# A nanobody against a Vibrio DUF3892 protein

The target was a DUF3892 domain-containing protein from Vibrio, or possibly one domain of it: MKVATCVKKDEKGNITNIGFNNNKMTVTYGVAMLMTENGETNLEISETKDGKRYLRQKGDESLSNNLDNLPICS

The starting binder was a nanobody of 118 residues: EVQLQESGGGLVQAGGSLRLSCAASGSISNIYIMGWYRQAPGKQREVVAVIENDGSLYYVDSVKGRFTISRDNAKNTVYLQMNSLKPEDTAVYYCNVLLDLDTGRTEWGKGTLVTVSS

Predicted complex (target, then binder):
């Protein structure tokens, strides 16, 4: 089970990468989605009301962008 | 239906090379993500290399500089060129694809065995 511990963001604030296991494994957002679809991460796939799929941390239903709470990967 | 067929596995000496191929067939127009996983005996399956439809690449650190992933979108085929092979690369290699971002549908190949002897 890979545990998300940090993110990287572009200049617009969009998450571009996710780090796992205290930044020992950093992947692109797309790879993180593939890994999550395959049950490898502690993340989940959710949808906007328009049906767009996105990654979020499990167990925080009140925040649509709860990955933003993770520190920036160093 | 989408089906994945891997090829190119086999037995090779350390320092050698293999090229894996995975062809996707069926009712497909464009595959969002194509990639390779591997599973060594007694270990968890791990992602090895991924290529996204925009050309973005990912490699696990242990294969950087030795493995090259590429795709031919006209053939819906992904390749893994594996150079400077080591005994620790011994595993069953699986093709895995994310067909469509909106549905999250994935498909897996049956796997191809790569054995690297010392």
């Amino acid at each position: 089970m890979k545990v998300a511990t940090c993110v990287k963001k572009d200049e617009k604030g969009n998450i571009t990468n996710i780090g796992f296991n205290n930044n020992k494994m950093t992947v692109t957002y797309g790879v993180a989605m593939l890994m999550t679809e395959n049950g490898e991460t502690n993340l989940e796939i959710s949808e906007t009301k328009d049906g767009k799929r996105y990654l979020r941390q499990k167990g925080d239903e009140s925040l649509s962008n709860n990955l933003d709470n993770l520190p920036i990967c160093s | 239906e989408v089906q994945l067929q891997e090829s190119g596995g086999g037995l090779v000496q350390a320092g050698g090379s293999l090229r894996l191929s995975c062809a996707a067939s069926g009712s497909i127009s464009n595959i969002y993500i194509m990639g390779w996983y591997r599973q060594a005996p007694g270990k968890q399956r791990e992602v090895v290399a991924v290529i996204e439809n925009d050309g973005s690449l990912y490699y696990v650190d242990s294969v950087k500089g030795r493995f090259t992933i590429s795709r031919d979108n006209a053939k819906n085929t992904v390749y893994l060129q594996m150079n400077s092979l080591k005994p620790e690369d011994t595993a069953v290699y699986y093709c895995n694809v994310l067909l469509d971002l909106d549905t999250g549908r994935t498909e897996w190949g049956k796997g191809t065995l790569v054995t690297v002897s010392s």

Numbering runs sequentially along each chain and follows no antibody scheme. Every structure and every change in binding described here was computed, not measured.

The site centered on a target helix carrying Y29, G30, V31, M33, L34, M35, E37 and N38. Around it lay the loop residues G39 and E40 and strand residues, among them V27, T28, K52 and R53.

At the start, the binder's I33 rested on target G30, its V50 and Y58 met target V31, and its E52 hydrogen-bonded to target T28. Binder Y37, N96 and W108 gathered around target N38, while binder L101 reached target M33 and R53. Each variant was built on, and compared with, the best design up to that point, which we call the parent.

## CDR1 and CDR2 near the start of the helix

We begin with Y58I, in CDR2. With this substitution, the complex was predicted to form far less readily. The tyrosine had lain against target V27 and V31, whereas the isoleucine variant could not be placed reliably on the target. Both side chains can cover nonpolar surface, so the ring's reach and flat shape may have mattered.

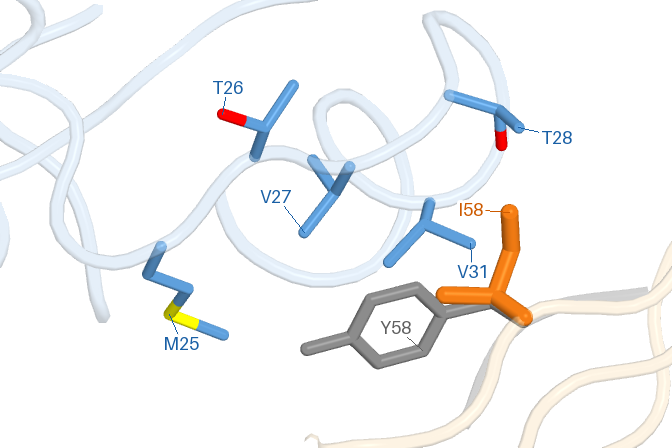
Y58I laid onto the parent's pose near target V27 and V31, with the old side chain gray, the new one orange and target residues blue. Each close-up shows one of several predicted models, with close polar atoms joined by dashes; the text follows the consensus of the predictions, so the two can differ.

Variant I33A, in CDR1, was computed to be strongly affinity-lowering. The isoleucine had covered target G30, and with alanine no dependable binding arrangement emerged. Glycine leaves a helix surface open to close approach, and this starting design may have relied on the larger side chain to fill that space.

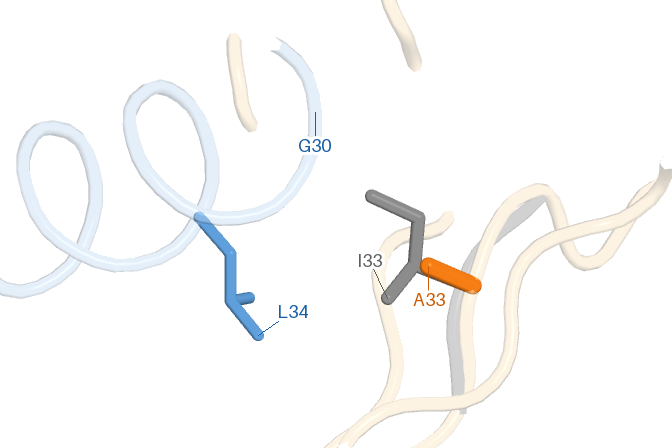
I33A laid onto the parent's pose, beside target G30 and L34.

## CDR3 along the helix

Our calculations indicated that T106L favored complex formation. The threonine had only grazed target L34, E37 and N38, while leucine settled against L34 and E37, plausibly because it offers a longer, wholly nonpolar side chain. Elsewhere, binder V47 and Y58 gained contact with target M35, and binder R45 replaced Y37 and N96 in hydrogen bonding to target N38. This variant became the parent.

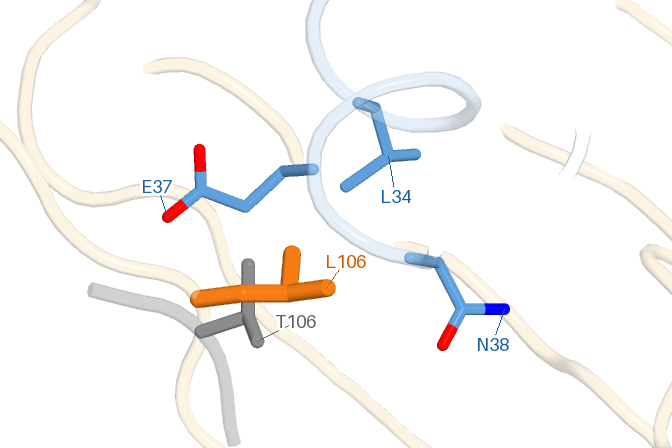
T106L with target L34, E37 and N38.

If the binder also carried N96L, the complex was expected to form about as readily. Leucine made firm contact with target L34, which the asparagine had merely brushed. The added nonpolar contact brought no evident benefit, so N96 stayed.

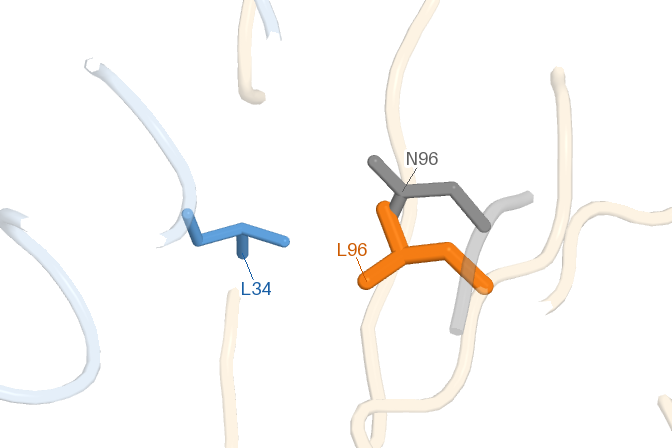
N96L beside target L34.

Variant G104S was predicted to be strongly affinity-enhancing, and it became the parent. Glycine and serine made the same backbone hydrogen bond to target R53. The differences lay nearby: binder L98 now met target L34, and binder L106 gained a backbone hydrogen bond to target E37. One reading is that serine restrained a flexible loop in a useful shape while adding very little bulk.

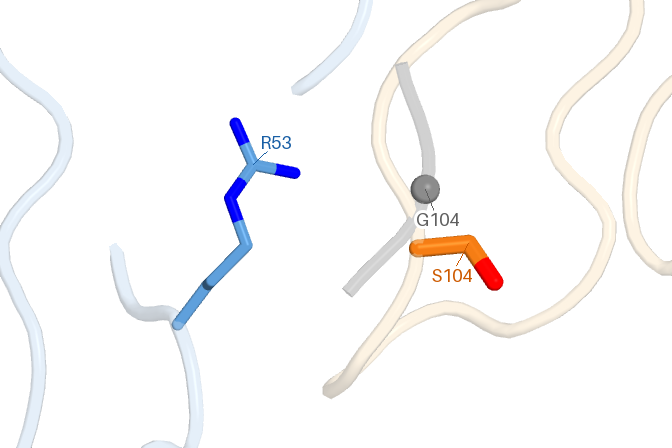
G104S beside target R53.

## CDR2 at target T28

Our calculations indicated that E52Y strongly disfavored complex formation. The binder's glutamate had lain against target T28 and hydrogen-bonded to it, but the tyrosine variant had no well-defined position on the target. A carboxylate is a good partner for a threonine hydroxyl, and a bulky ring probably could not reproduce that geometry.

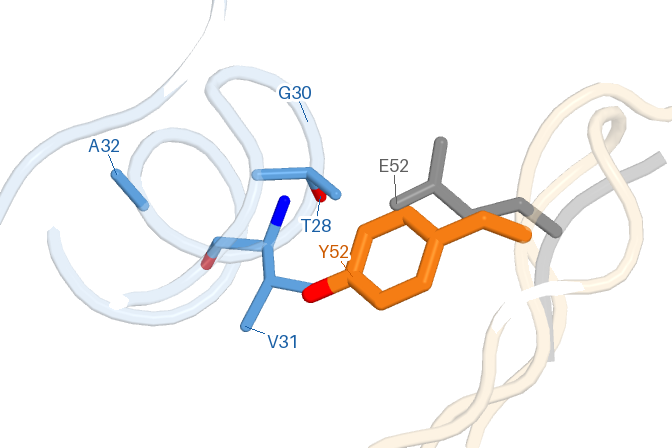
E52Y laid onto the parent's pose, near target T28, G30 and V31.

## CDR3 between target L34, E37 and R53

With D100S, the complex was predicted to form about as readily as before. Neither aspartate nor serine kept any consistent contact with the target, which may be why removing the charge mattered so little. The parent was unchanged.

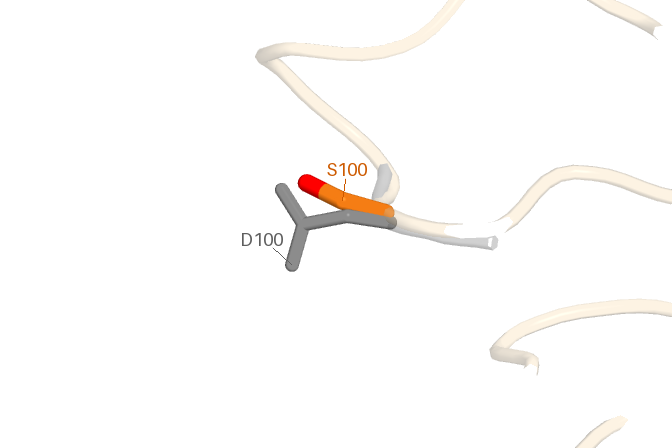
D100S, with no target residue close enough to be drawn.

Variant L106S was computed to be strongly affinity-lowering. Leucine had pressed against target L34 and E37 and bonded to E37 through its backbone, whereas serine scarcely reached E37. Binder R45 also lost its hydrogen bonds to target N38, although binder Y37 regained one. A small polar side chain apparently left too much of this patch uncovered.

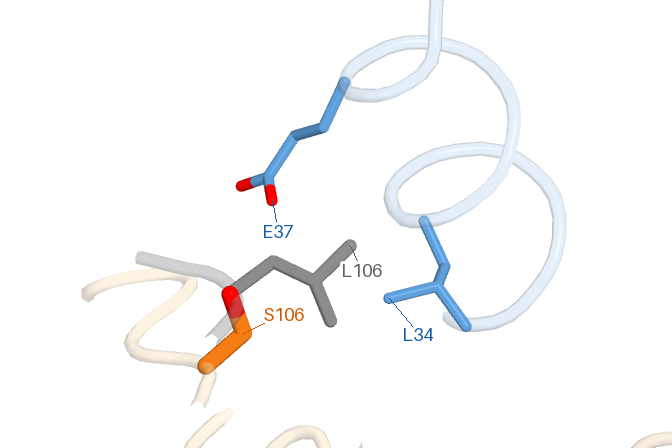
L106S with target L34 and E37.

By our calculations, S104N strongly disfavored complex formation. Asparagine kept the backbone hydrogen bond to target R53 and added contacts with target M33 and R53. Yet the two interactions that had arrived with serine disappeared: binder L98 with target L34, and the binder L106 backbone with target E37. The larger side chain may have nudged the loop out of position.

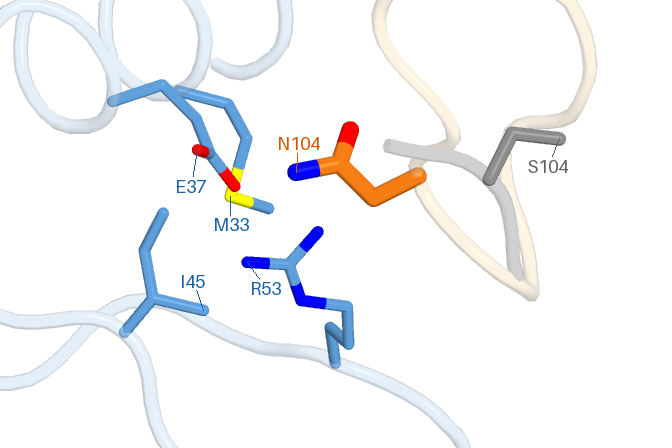
S104N among target M33, E37 and R53.

If the binder underwent L106Y, the complex was expected to form far less readily. Tyrosine still touched target L34 and E37, but the backbone hydrogen bond to E37 was gone. Despite some new contacts, binder Y37, Y58 and L98 lost their hold on target E40, V31 and L34, respectively. Accommodating the ring seems to have disturbed the wider interface.

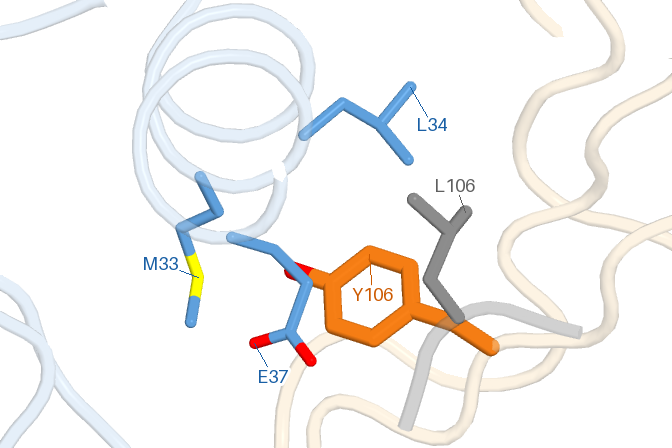
L106Y with target M33, L34 and E37.

The variant combining S104K and L106W was predicted to be strongly affinity-lowering. Lysine kept the backbone bond to target R53 and reached target Y29 and M33. Tryptophan retained contact with target L34 but lost E37, and binder I33 and V50 came away from L34. Added bulk, or a positive charge near R53, could have been responsible, but the two substitutions could not be judged separately.

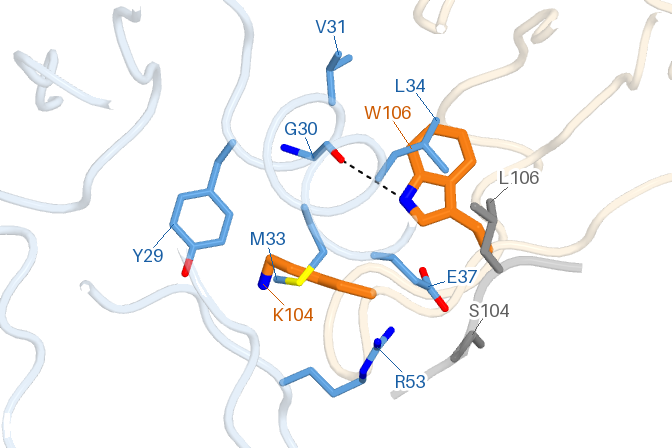
S104K and L106W with target Y29, M33, L34, E37 and R53.

Our calculations indicated that S104D strongly disfavored complex formation. An aspartate might seem a natural partner for target R53, but it made only the backbone hydrogen bond that serine already had. Binder Y37 lost contact with target E40 and, as with asparagine, binder L98 left target L34. Size and loop shape appeared to matter more here than opposite charge.

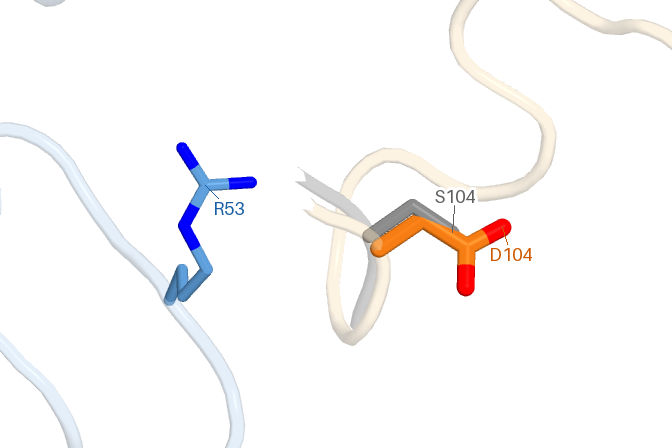
S104D beside target R53.

With L106D, the complex was predicted to form far less readily. In place of leucine's contacts with target L34 and E37, there was no trustworthy bound structure to inspect. Aspartate would be expected to cover L34 poorly and to bring a negative charge close to that of E37.

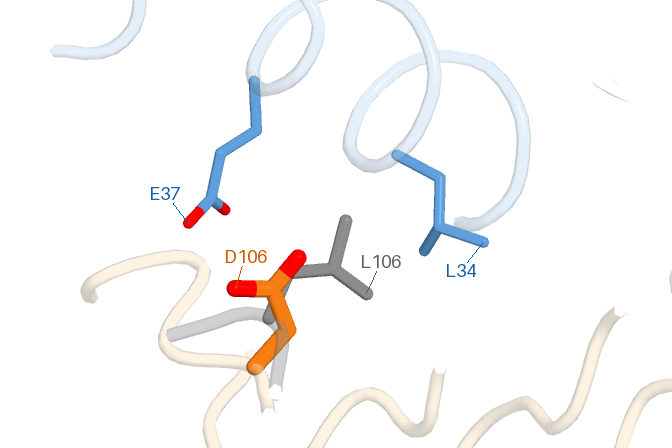
L106D laid onto the parent's pose, with target L34 and E37.

## The CDRs on either side of the helix

The variant pairing Y58L with L106V was computed to be affinity-lowering. At binder position 58, leucine kept target V27 and reached M25, but gave up V31 and M35. At position 106, valine still met target L34 and E37, without the backbone hydrogen bond. Binder I33, V50 and L98 all lost target L34, though binder N96 gained it. Both replacements were smaller and may have fitted less fully, but neither could be blamed individually.

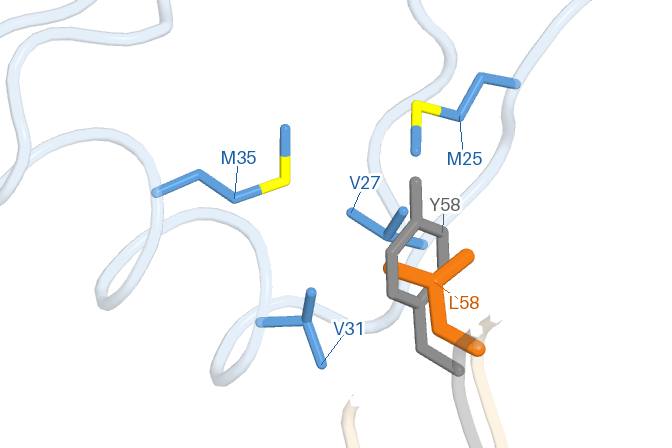
Y58L with target M25, V27, V31 and M35.

Our calculations indicated that I33A together with D102E favored complex formation, and this variant became the parent. Alanine gave up the isoleucine's contacts with target G30 and L34, while binder Y32 took over at G30 and binder V47 gained target E40. Glutamate, like the aspartate before it, lay against target K52 and made a backbone-to-backbone hydrogen bond with target R53.

Recall that I33A alone had fared very poorly in the starting design. The altered CDR3 may have made the isoleucine dispensable, but the contacts did not clearly explain the gain, and neither substitution could take the credit alone.

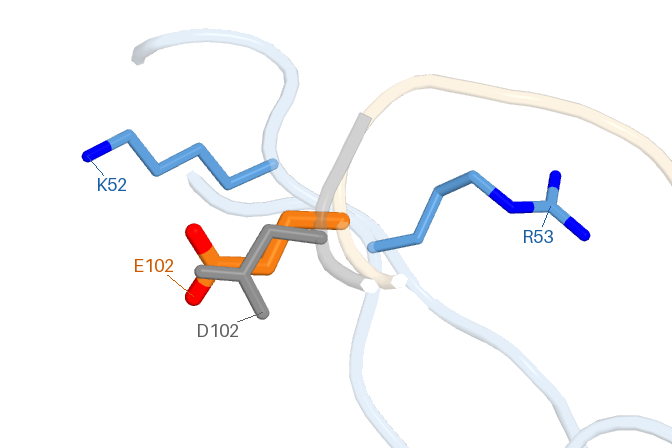
D102E beside target K52 and R53.

If the binder then underwent E102W, the complex was expected to form about as readily. Tryptophan preserved the contact with target K52 and the backbone bond to target R53, and it also reached target Y29. Such different side chains faring alike suggested that the backbone was this position's main contribution. E102 stayed.

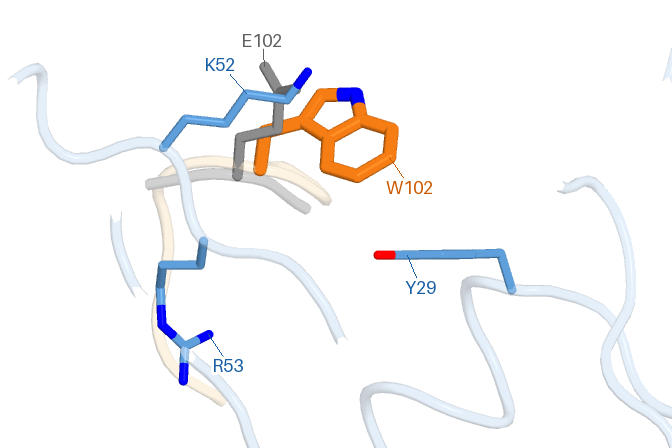
E102W with target Y29, K52 and R53.

Variant L106R was predicted to be strongly affinity-lowering. The leucine had held target L34 and E37, whereas the arginine variant could not be positioned with any certainty. Arginine could in principle pair with E37, but its long, charged side chain was probably a poor substitute against nonpolar L34.

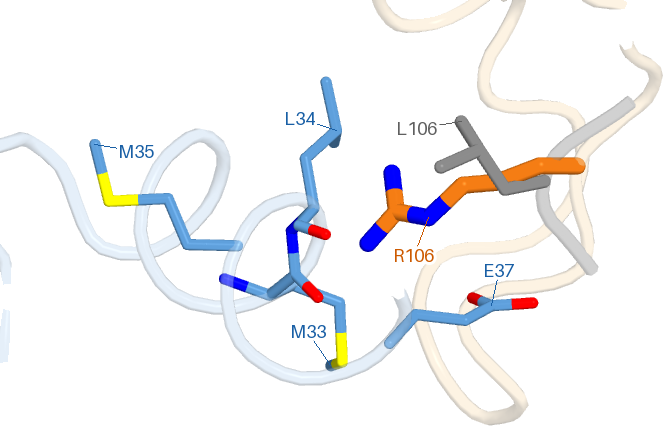
L106R laid onto the parent's pose, near target M33, L34 and E37.

By our calculations, Y58E combined with L106E strongly disfavored complex formation. The tyrosine had covered target V27, V31 and M35, and the leucine target L34 and E37. With both replaced, no credible complex emerged. Each substitution would put a charge against largely nonpolar surface, though their separate costs remained unknown.

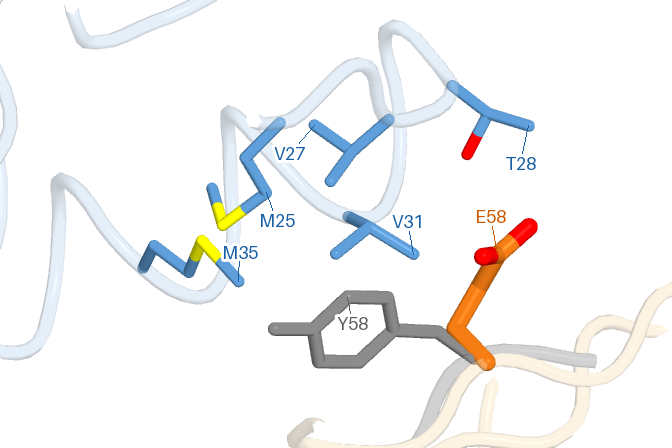
Y58E laid onto the parent's pose, near target V27, V31 and M35.

## The interface as a whole

The best design carried I33A, D102E, G104S and T106L. It had a confidently modelled interface and was predicted to bind far better than the starting nanobody.

Its sequence was: EVQLQESGGGLVQAGGSLRLSCAASGSISNIYAMGWYRQAPGKQREVVAVIENDGSLYYVDSVKGRFTISRDNAKNTVYLQMNSLKPEDTAVYYCNVLLDLETSRLEWGKGTLVTVSS

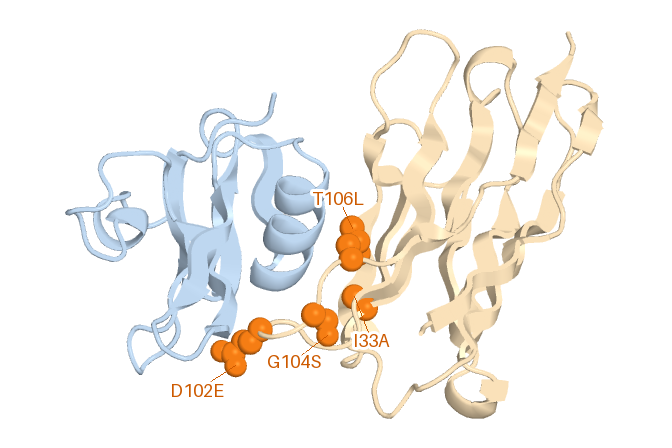
The final complex, with the target pale blue, the binder pale orange and the side chains that differ from the start shown as orange spheres.

So what did this target want from a binder? The predictions favored nonpolar cover along its helix, bordered by hydrogen bonds. Target L34 was central, met by binder V50, L98 and L106. At position 106, the medium-sized, nonpolar leucine was preferred, and smaller, aromatic and charged replacements all fared worse, alone or in pairs. Tyrosine at binder position 58 spanned target V27, V31 and M35, and no variant that replaced it did as well.

Among the polar contacts, the predictions favored keeping binder E52 against target T28, and a small serine at position 104, where the backbone bonded to target R53. Binder framework residues Y37, R45, V47 and W108 held the region around target N38 and E40, though they were never varied. Binder positions 96, 100 and 102 each tolerated a change, while alanine at position 33 was accepted only alongside other substitutions.

The predictions argued against bulk at binder position 52, against side chains larger than serine at 104, and against charge at 106, even a charge opposite to that of a nearby target residue. Extra contacts alone were not enough: the favored designs kept CDR3 seated against target L34, E37 and R53 together.